# Editing a nanobody against a Demequina thioredoxin family protein

The target is a thioredoxin family protein from Demequina, possibly one domain of it: MAPRVSLLVRAGCHLCADARALVEQECATADVDWREVDVDAHERLAERFGDEVPVVIVDQQVVGFWRIDPARLRAALQAGPGSVHA

The starting nanobody, numbered sequentially along its chain: QVQLVESGGGLVQAGGSLRLSCAASGYTSSILGMGWYRQAPGKERELVAGIPWFTGGTYYADSVKGRFTISRDNAKNTVYLQMNSLKPEDTAVYYCAASSGIPGFTKYWGQGTQVTVSS

In silico complex, binder last:
């Protein structure tokens, strides 16, 4: 039930708007659910990812951070848990 | 299982310049980005500059913007930090870090190189 894609963000993050727009667009095109996660709501996430926000995670793997490559995101969406579907 | 080796630290007078180098070895194909951190005595380690591996753009902390430049030599798996207009408050141990996405998100650290800026 958890979305395949998580976008990790932080309040005041200047790069996060661009990452959100990219994730929203690519996930809509691929018909894949996604969620936004505030790293500061979770101590472990803030410790592990706080310097790298925005972070894009697909199927529990980090795909990119700071500035996300659209081609890498698309490849990860195509190769997801049901890669035989692609 | 990424190993990072920093070099280029030293003693320099205020207004001077230094260039730090960080050579990555091991499973470098898993690196998603590299950065430079610094830690002054009694202070927390802070990210000063970062370079994502697969996109353009770089990150700089406000305190170093315009004075420090991070760059990458793709052929050598090496990242550089050019530090200009150095100030005594830039005195710290500088650490190279690499962030890997496989397996899971793992950050690897170098041993650090001392930068001391005297007035």
């Amino acid at each position: 039930m958890a979305p395949r894609v998580s976008l990790l963000v932080r309040a005041g993050c200047h790069l996060c708007a661009d990452a959100r727009a990219l994730v929203e667009q690519e996930c809509a095109t691929a018909d894949v659910d996604w969620r936004e996660v505030d790293v500061d709501a979770h101590e472990r996430l803030a410790e592990r990812f706080g310097d790298e926000v925005p972070v894009v995670i697909v199927d529990q793997q980090v795909v990119g951070f700071w500035r996300i490559d659209p081609a890498r995101l698309r490849a990860a969406l195509q190769a997801g848990p049901g890669s035989v579907h692609a | 299982q990424v190993q990072l080796v920093e070099s280029g630290g030293g003693l320099v007078q205020a207004g001077g310049s230094l260039r730090l180098s960080c050579a990555a070895s091991g499973y470098t194909s898993s690196i998603l980005g590299m950065g430079w951190y610094r830690q002054a005595p009694g202070k927390e380690r802070e990210l000063v500059a970062g370079i994502p591996w697969f996109t353009g753009g770089t990150y700089y902390a406000d305190s170093v913007k315009g004075r420090f430049t991070i760059s990458r030599d793709n052929a050598k798996n090496t990242v550089y930090l050019q530090m200009n207009s150095l100030k005594p408050e830039d005195t710290a141990v500088y650490y190279c870090a690499a962030s890997s996405g496989i397996p899971g998100f793992t950050k690897y650290w170098g041993q650090g190189t001392q930068v001391t800026v005297s007035s």

All structures and binding outcomes here are computed, and none has been checked by experiment.

## G57I/I102L

What happens with isoleucine at binder position 57 in CDR2 and leucine at 102 in CDR3?

Prediction: The design ranks lower, and the start remains the current lead. Gly57 only grazes target Arg67, and Ile102 has no stable contact. The edited nanobody cannot be placed reliably, and these sparse contacts do not explain why.

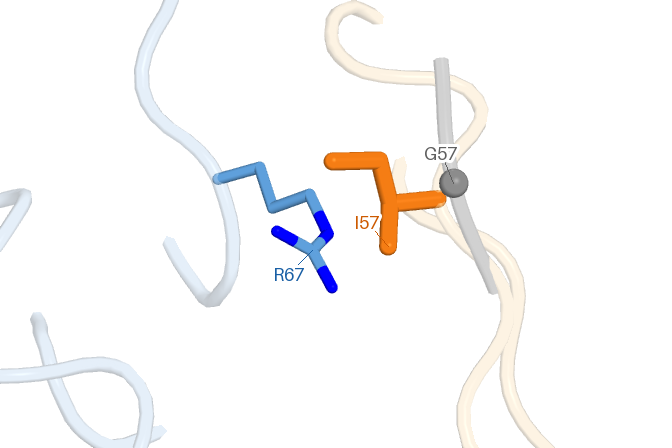
G57I overlaid on the earlier pose near Arg67, with the old side chain gray, the new one orange and target residues blue. Only one of the repeated predictions is pictured each time, with dashes for its possible hydrogen bonds; a bond that most other predictions lack is treated as absent in the text.

## I51L/T55V

How do two aliphatic replacements in CDR2 fare?

Prediction: They are expected to hurt, leaving no dependable pose. Binder Ile51 just brushes target Trp66, but Thr55 hydrogen-bonds to the target's Arg67 backbone and packs against Arg67, Ile68 and Asp69. Valine resembles threonine in shape but lacks its hydroxyl, which may account for the loss.

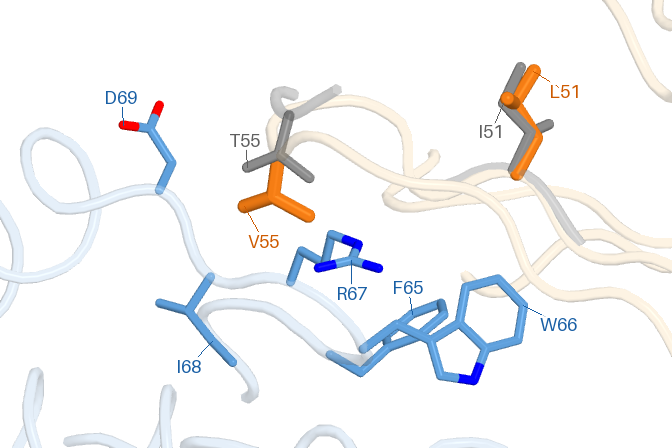
T55V and I51L overlaid on the earlier pose beside target residues Phe65 to Asp69.

## S99A/G104T

What follows when CDR3 loses one hydroxyl and gains another?

Prediction: The design ranks higher and becomes the current lead. Ala99 gives up serine's hydrogen bond to target Glu52 but still rests on target Phe65. Thr104, like the glycine, only skims target Arg48. Binder Lys107 now packs against Glu52, its salt-bridge partner, which may offset the lost bond. Neither edit can be credited alone.

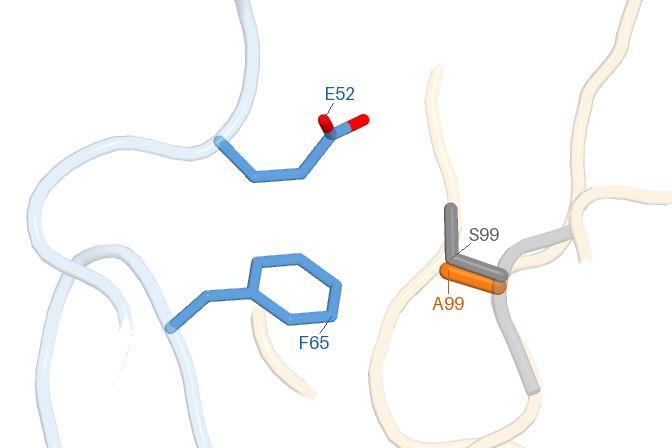
S99A with target Glu52 and Phe65.

## G57S/G101S

What if a glycine in CDR2 and another in CDR3 become serine?

Prediction: Modelled affinity falls sharply, and no convincing complex forms. The binder's Gly57 and Gly101 have only glancing contact with target Arg67 and Gln61, respectively, so the contacts offer no explanation.

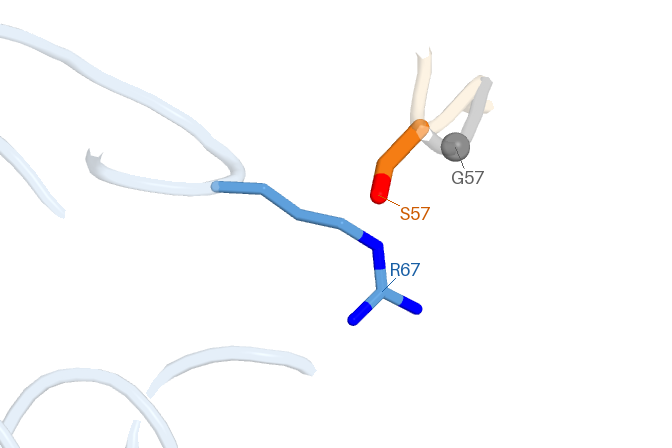
G57S overlaid on the earlier pose near target Arg67.

## I51F/P52G/F105D

How does the lead respond to two CDR2 edits and an acid in CDR3?

Prediction: It becomes far less likely to bind, by the model, and its position is uncertain. In the lead, Phe105 packs against target Arg48, Phe49, Glu52, Val62 and Phe65, while its backbone hydrogen-bonds to Arg48. Aspartate would put negative charge beside Glu52 and these hydrophobic side chains, a likely mismatch. Glycine also removes the Pro52 ring that rests on target Trp66, where Ile51 contributes little.

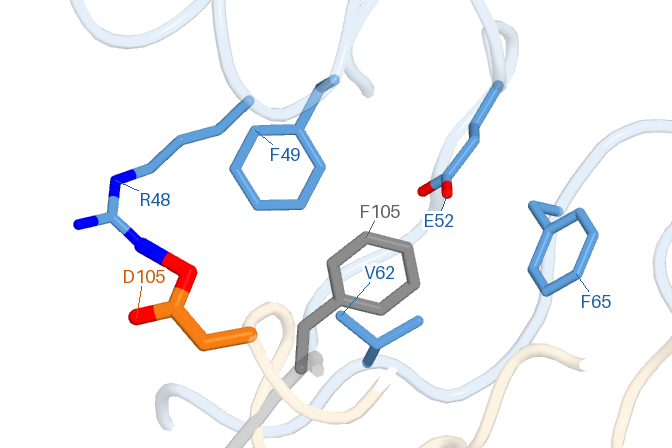
F105D among target Arg48, Phe49, Glu52, Val62 and Phe65.

## I51V/F105L

What about smaller hydrophobic residues at binder positions 51 and 105?

Prediction: The pair is predicted to diminish binding, with no trustworthy pose. Leucine is nonpolar but may not cover target Phe49, Val62 and Phe65 as the flat Phe105 ring does. Trimming Ile51, at the fringe of target Trp66, could also matter.

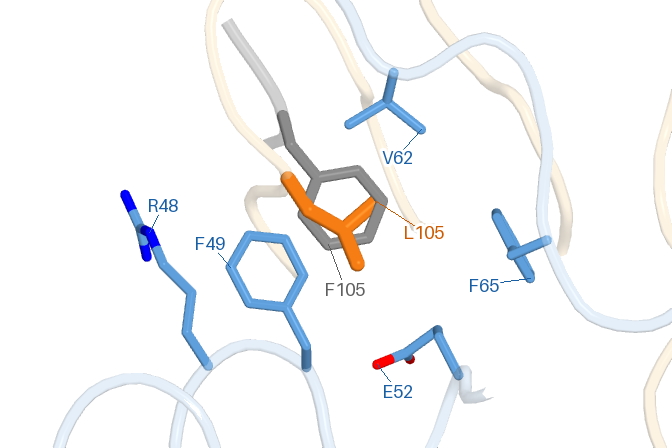
F105L among target Arg48, Phe49, Glu52, Val62 and Phe65.

## T55L/G101R

What do leucine in CDR2 and arginine in CDR3 do together?

Prediction: The design ranks lower, and its placement is unresolved. Like valine, Leu55 cannot supply threonine's hydrogen bond to the target's Arg67 backbone. Arg101 also adds bulk and charge where glycine scarcely meets target Gln61, so either edit could be responsible.

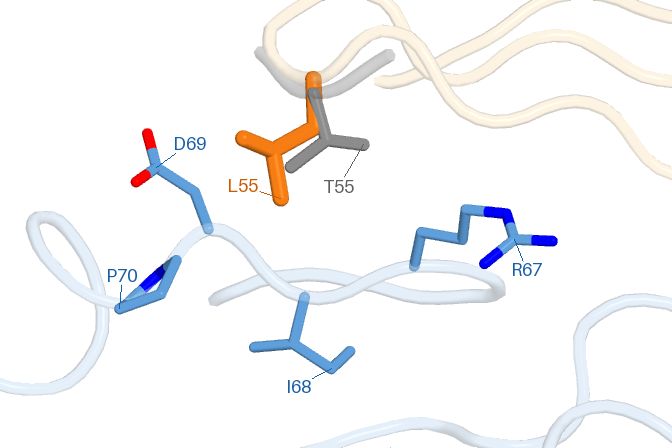
T55L beside target Arg67, Ile68, Asp69 and Pro70.

## F54S/G56D

How does a more polar CDR2 compare with the lead?

Prediction: Computed affinity falls. Binder Phe54 lies against target Asp69 and Arg72, whereas Ser54 holds no lasting contact. Asp56 gains only a faint touch on target Arg67, and binder Thr55 stops packing on Arg67 and Ile68. The loop appears to lose more than the new acid returns.

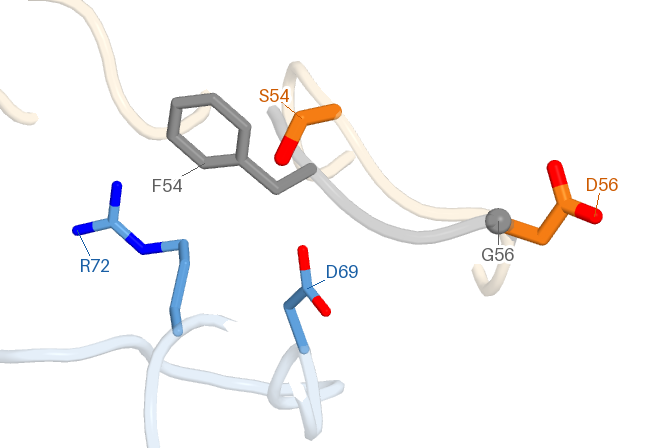
F54S and G56D with target Asp69 and Arg72.

## F54I/G57Y/P103K

What comes of reshaping CDR2 while replacing a CDR3 proline?

Prediction: The design ranks far lower and finds no reliable pose. Isoleucine replaces the ring lying on target Asp69 and Arg72, and tyrosine adds considerable bulk near target Arg67. The backbone of binder Pro103 hydrogen-bonds to target Gln61; lysine could keep that bond but may loosen the loop presenting it.

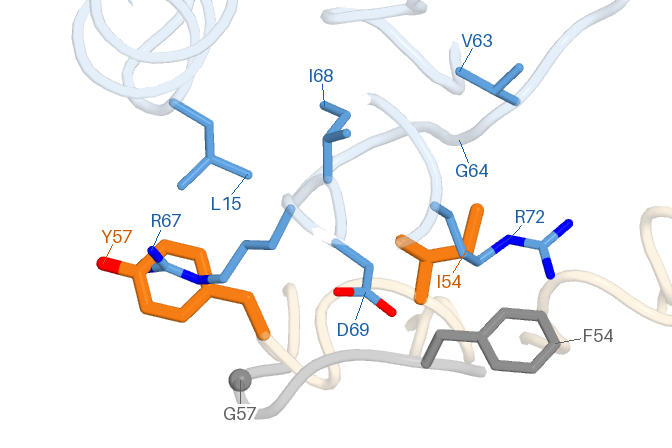
F54I and G57Y overlaid on the earlier pose, with target residues including Arg67, Asp69 and Arg72.

## G33Y/P52Y/F105M

What happens with tyrosines in CDR1 and CDR2 and methionine in CDR3?

Prediction: These edits are expected to hurt badly, and the complex is poorly defined. Binder Gly33 sits just within reach of target Phe65, and Pro52 rests on target Trp66, so tyrosines may crowd both sites. Flexible methionine may also be a poor substitute for the Phe105 ring.

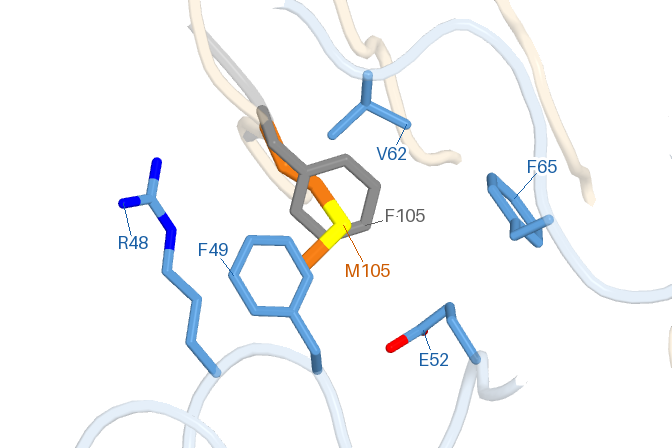
F105M overlaid on the earlier pose among target Arg48, Phe49, Glu52, Val62 and Phe65.

## T55W/F105I

How does moving aromatic bulk from CDR3 to CDR2 turn out?

Prediction: The nanobody is less likely to bind, by the model, with no firm placement. Tryptophan replaces a small hydroxyl-bearing residue against the target's Arg67 loop, and isoleucine removes the ring from target Phe49 and Phe65. Every replacement of Phe105 so far accompanies a loss, though always alongside other edits.

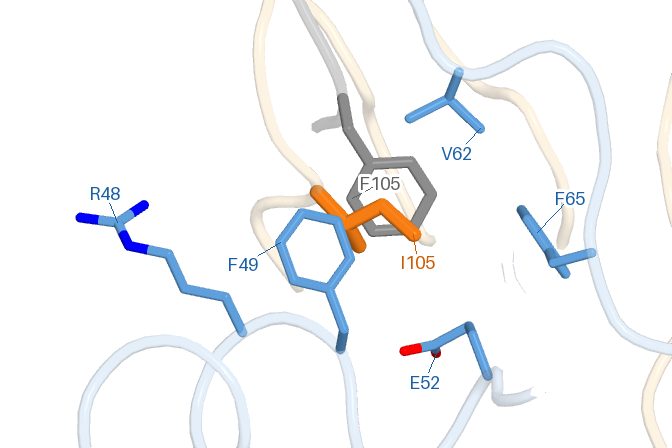
F105I among target Arg48, Phe49, Glu52, Val62 and Phe65.

## Y27N/K107N

What is the effect of asparagine in both CDR1 and CDR3?

Prediction: Modelled affinity falls steeply, leaving the pose in doubt. Binder Tyr27 has no consistent target contact, but Lys107 forms a salt bridge with target Glu52. Short, neutral asparagine cannot reproduce that pairing, making K107N the likelier cause.

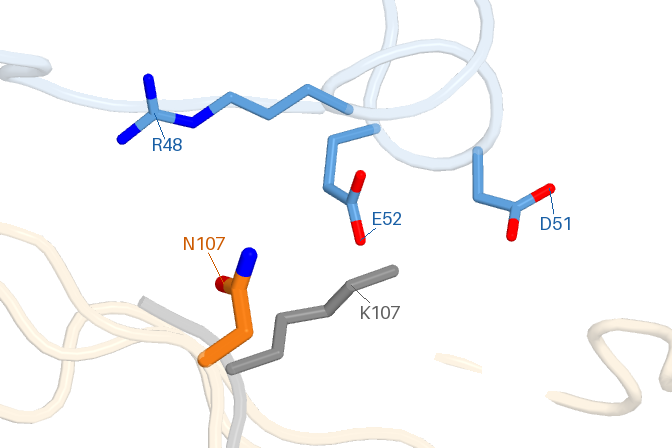
K107N overlaid on the earlier pose near target Arg48, Asp51 and Glu52.

## F54S/A99R

What if serine at binder position 54 is paired with arginine in CDR3?

Prediction: The ranking is about unchanged, so the lead stays. Arg99 trades alanine's contact with target Phe65 for a salt bridge to Glu52 and a hydrogen bond to the Arg48 backbone. Ser54 keeps target Arg72 but loses Asp69. Elsewhere, binder Tyr59 reaches target Leu15, while binder Lys107 stops packing on Glu52. The gains and losses seem to cancel.

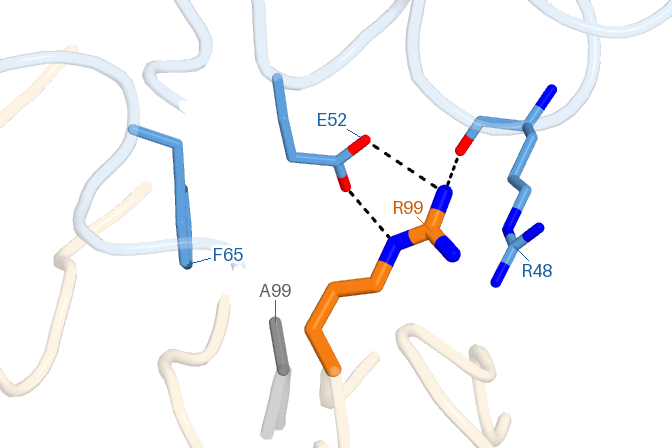
A99R with target Arg48, Glu52 and Phe65.

## P52L/T55D/G101S

How do leucine and aspartate in CDR2 fare with serine in CDR3?

Prediction: The trio is predicted to boost binding and becomes the current lead. Leu52 spans target Phe65, Trp66 and Arg67, where proline meets only Trp66. Asp55 exchanges threonine's hydrogen bond and packing for a salt bridge with Arg67, and Ser101 hydrogen-bonds to target Arg72.

Binder Phe54 shifts from Arg72 toward Arg67 and Ile68, and binder Tyr59 settles on Trp66, although binder Leu32 leaves target Val62. Broader packing and complementary charge plausibly both help, but no edit is isolated.

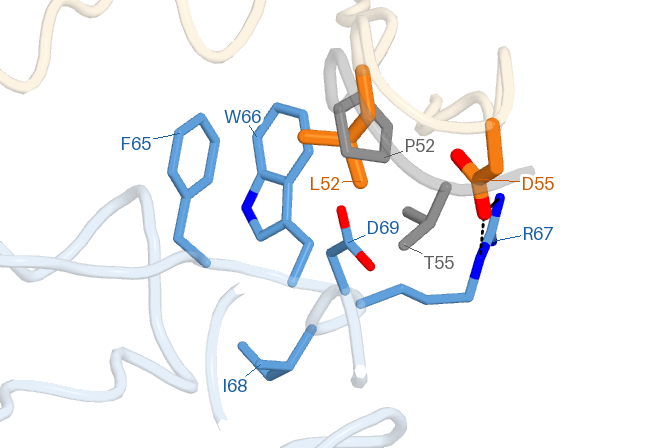
P52L and T55D beside target residues Phe65 to Asp69.

## L32N/D55V

What follows from a polar residue in CDR1 and a nonpolar one in CDR2?

Prediction: The design ranks far below the lead, without a credible pose. Binder Leu32 packs on target Phe65 and Arg72, and asparagine probably suits the aromatic surface less well. Val55 also removes the charge that pairs with target Arg67.

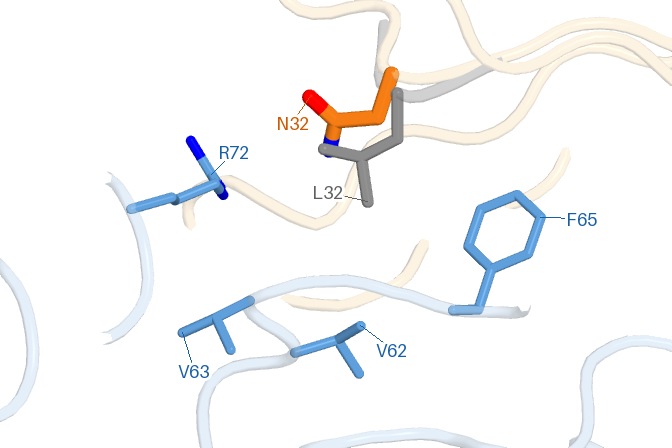
L32N overlaid on the earlier pose near target Val62, Val63, Phe65 and Arg72.

## G57D/Y59R/S101R

What do three charged residues across CDR2 and CDR3 bring?

Prediction: Computed affinity drops heavily, and no pose is secure. Arg59 replaces the tyrosine ring on target Trp66. Arg101 puts positive charge where serine hydrogen-bonds to target Arg72, inviting repulsion. Any attraction between Asp57 and target Arg67 is apparently insufficient.

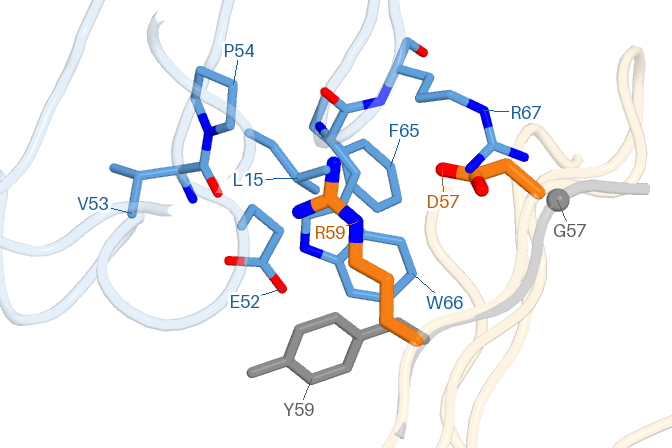
Y59R and G57D overlaid on the earlier pose, with target residues including Trp66 and Arg67.

## G57S/T104Q

How does serine at binder position 57 fare alongside glutamine in CDR3?

Prediction: The design ranks higher and takes the lead. Ser57 grazes target Arg67 just as glycine does, and Gln104 loses threonine's slight touch on target Arg48, so contacts do not explain the gain. Both serines from the low-ranking G57S/G101S design are now present, suggesting that their effect depends on the surrounding sequence.

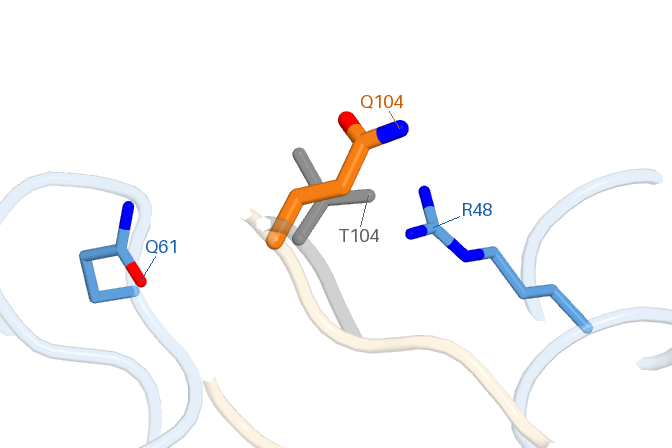
T104Q with target Arg48 and Gln61.

## What this target wants from a binder

The best design carries P52L/T55D/G57S/S99A/G101S/T104Q and ranks far above the start, with a moderately confident predicted interface.

Its sequence: QVQLVESGGGLVQAGGSLRLSCAASGYTSSILGMGWYRQAPGKERELVAGILWFDGSTYYADSVKGRFTISRDNAKNTVYLQMNSLKPEDTAVYYCAAASSIPQFTKYWGQGTQVTVSS

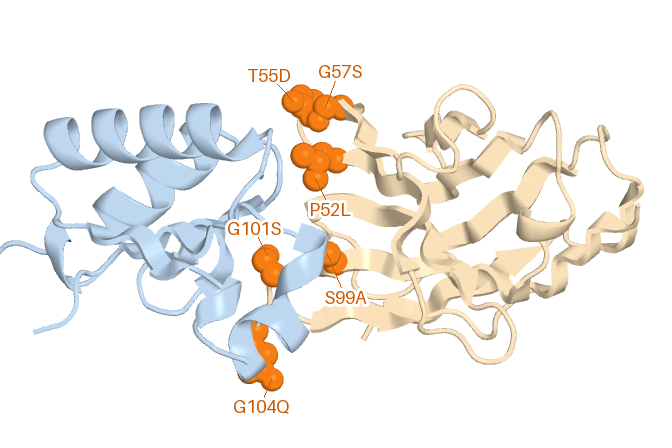
The final complex, with the target pale blue, the binder pale orange and side chains that differ from the start as orange spheres.

The predictions favor hydrophobic cover for the target's Phe65 and Trp66. The binder's Leu32, Leu52, Ala99 and Phe105 meet Phe65, while Leu47, Leu52 and Tyr59 meet Trp66. An aromatic ring seems especially useful at 105, where it also reaches target Phe49 and Val62. Binder Phe54 covers target Arg67 to Asp69.

Around this core, they favor complementary polar groups: an acid at binder position 55 for target Arg67, lysine at 107 for target Glu52, and framework Tyr37 hydrogen-bonding to target Asp51 and Glu52. The backbones of binder Pro103 and Phe105 add bonds to target Gln61 and Arg48.

The predictions disfavor replacing Phe105, neutralizing Lys107, or placing hydrophobic residues at 55, large ones at 57 or arginine at 101. Since every edit comes with others, these preferences remain inferences.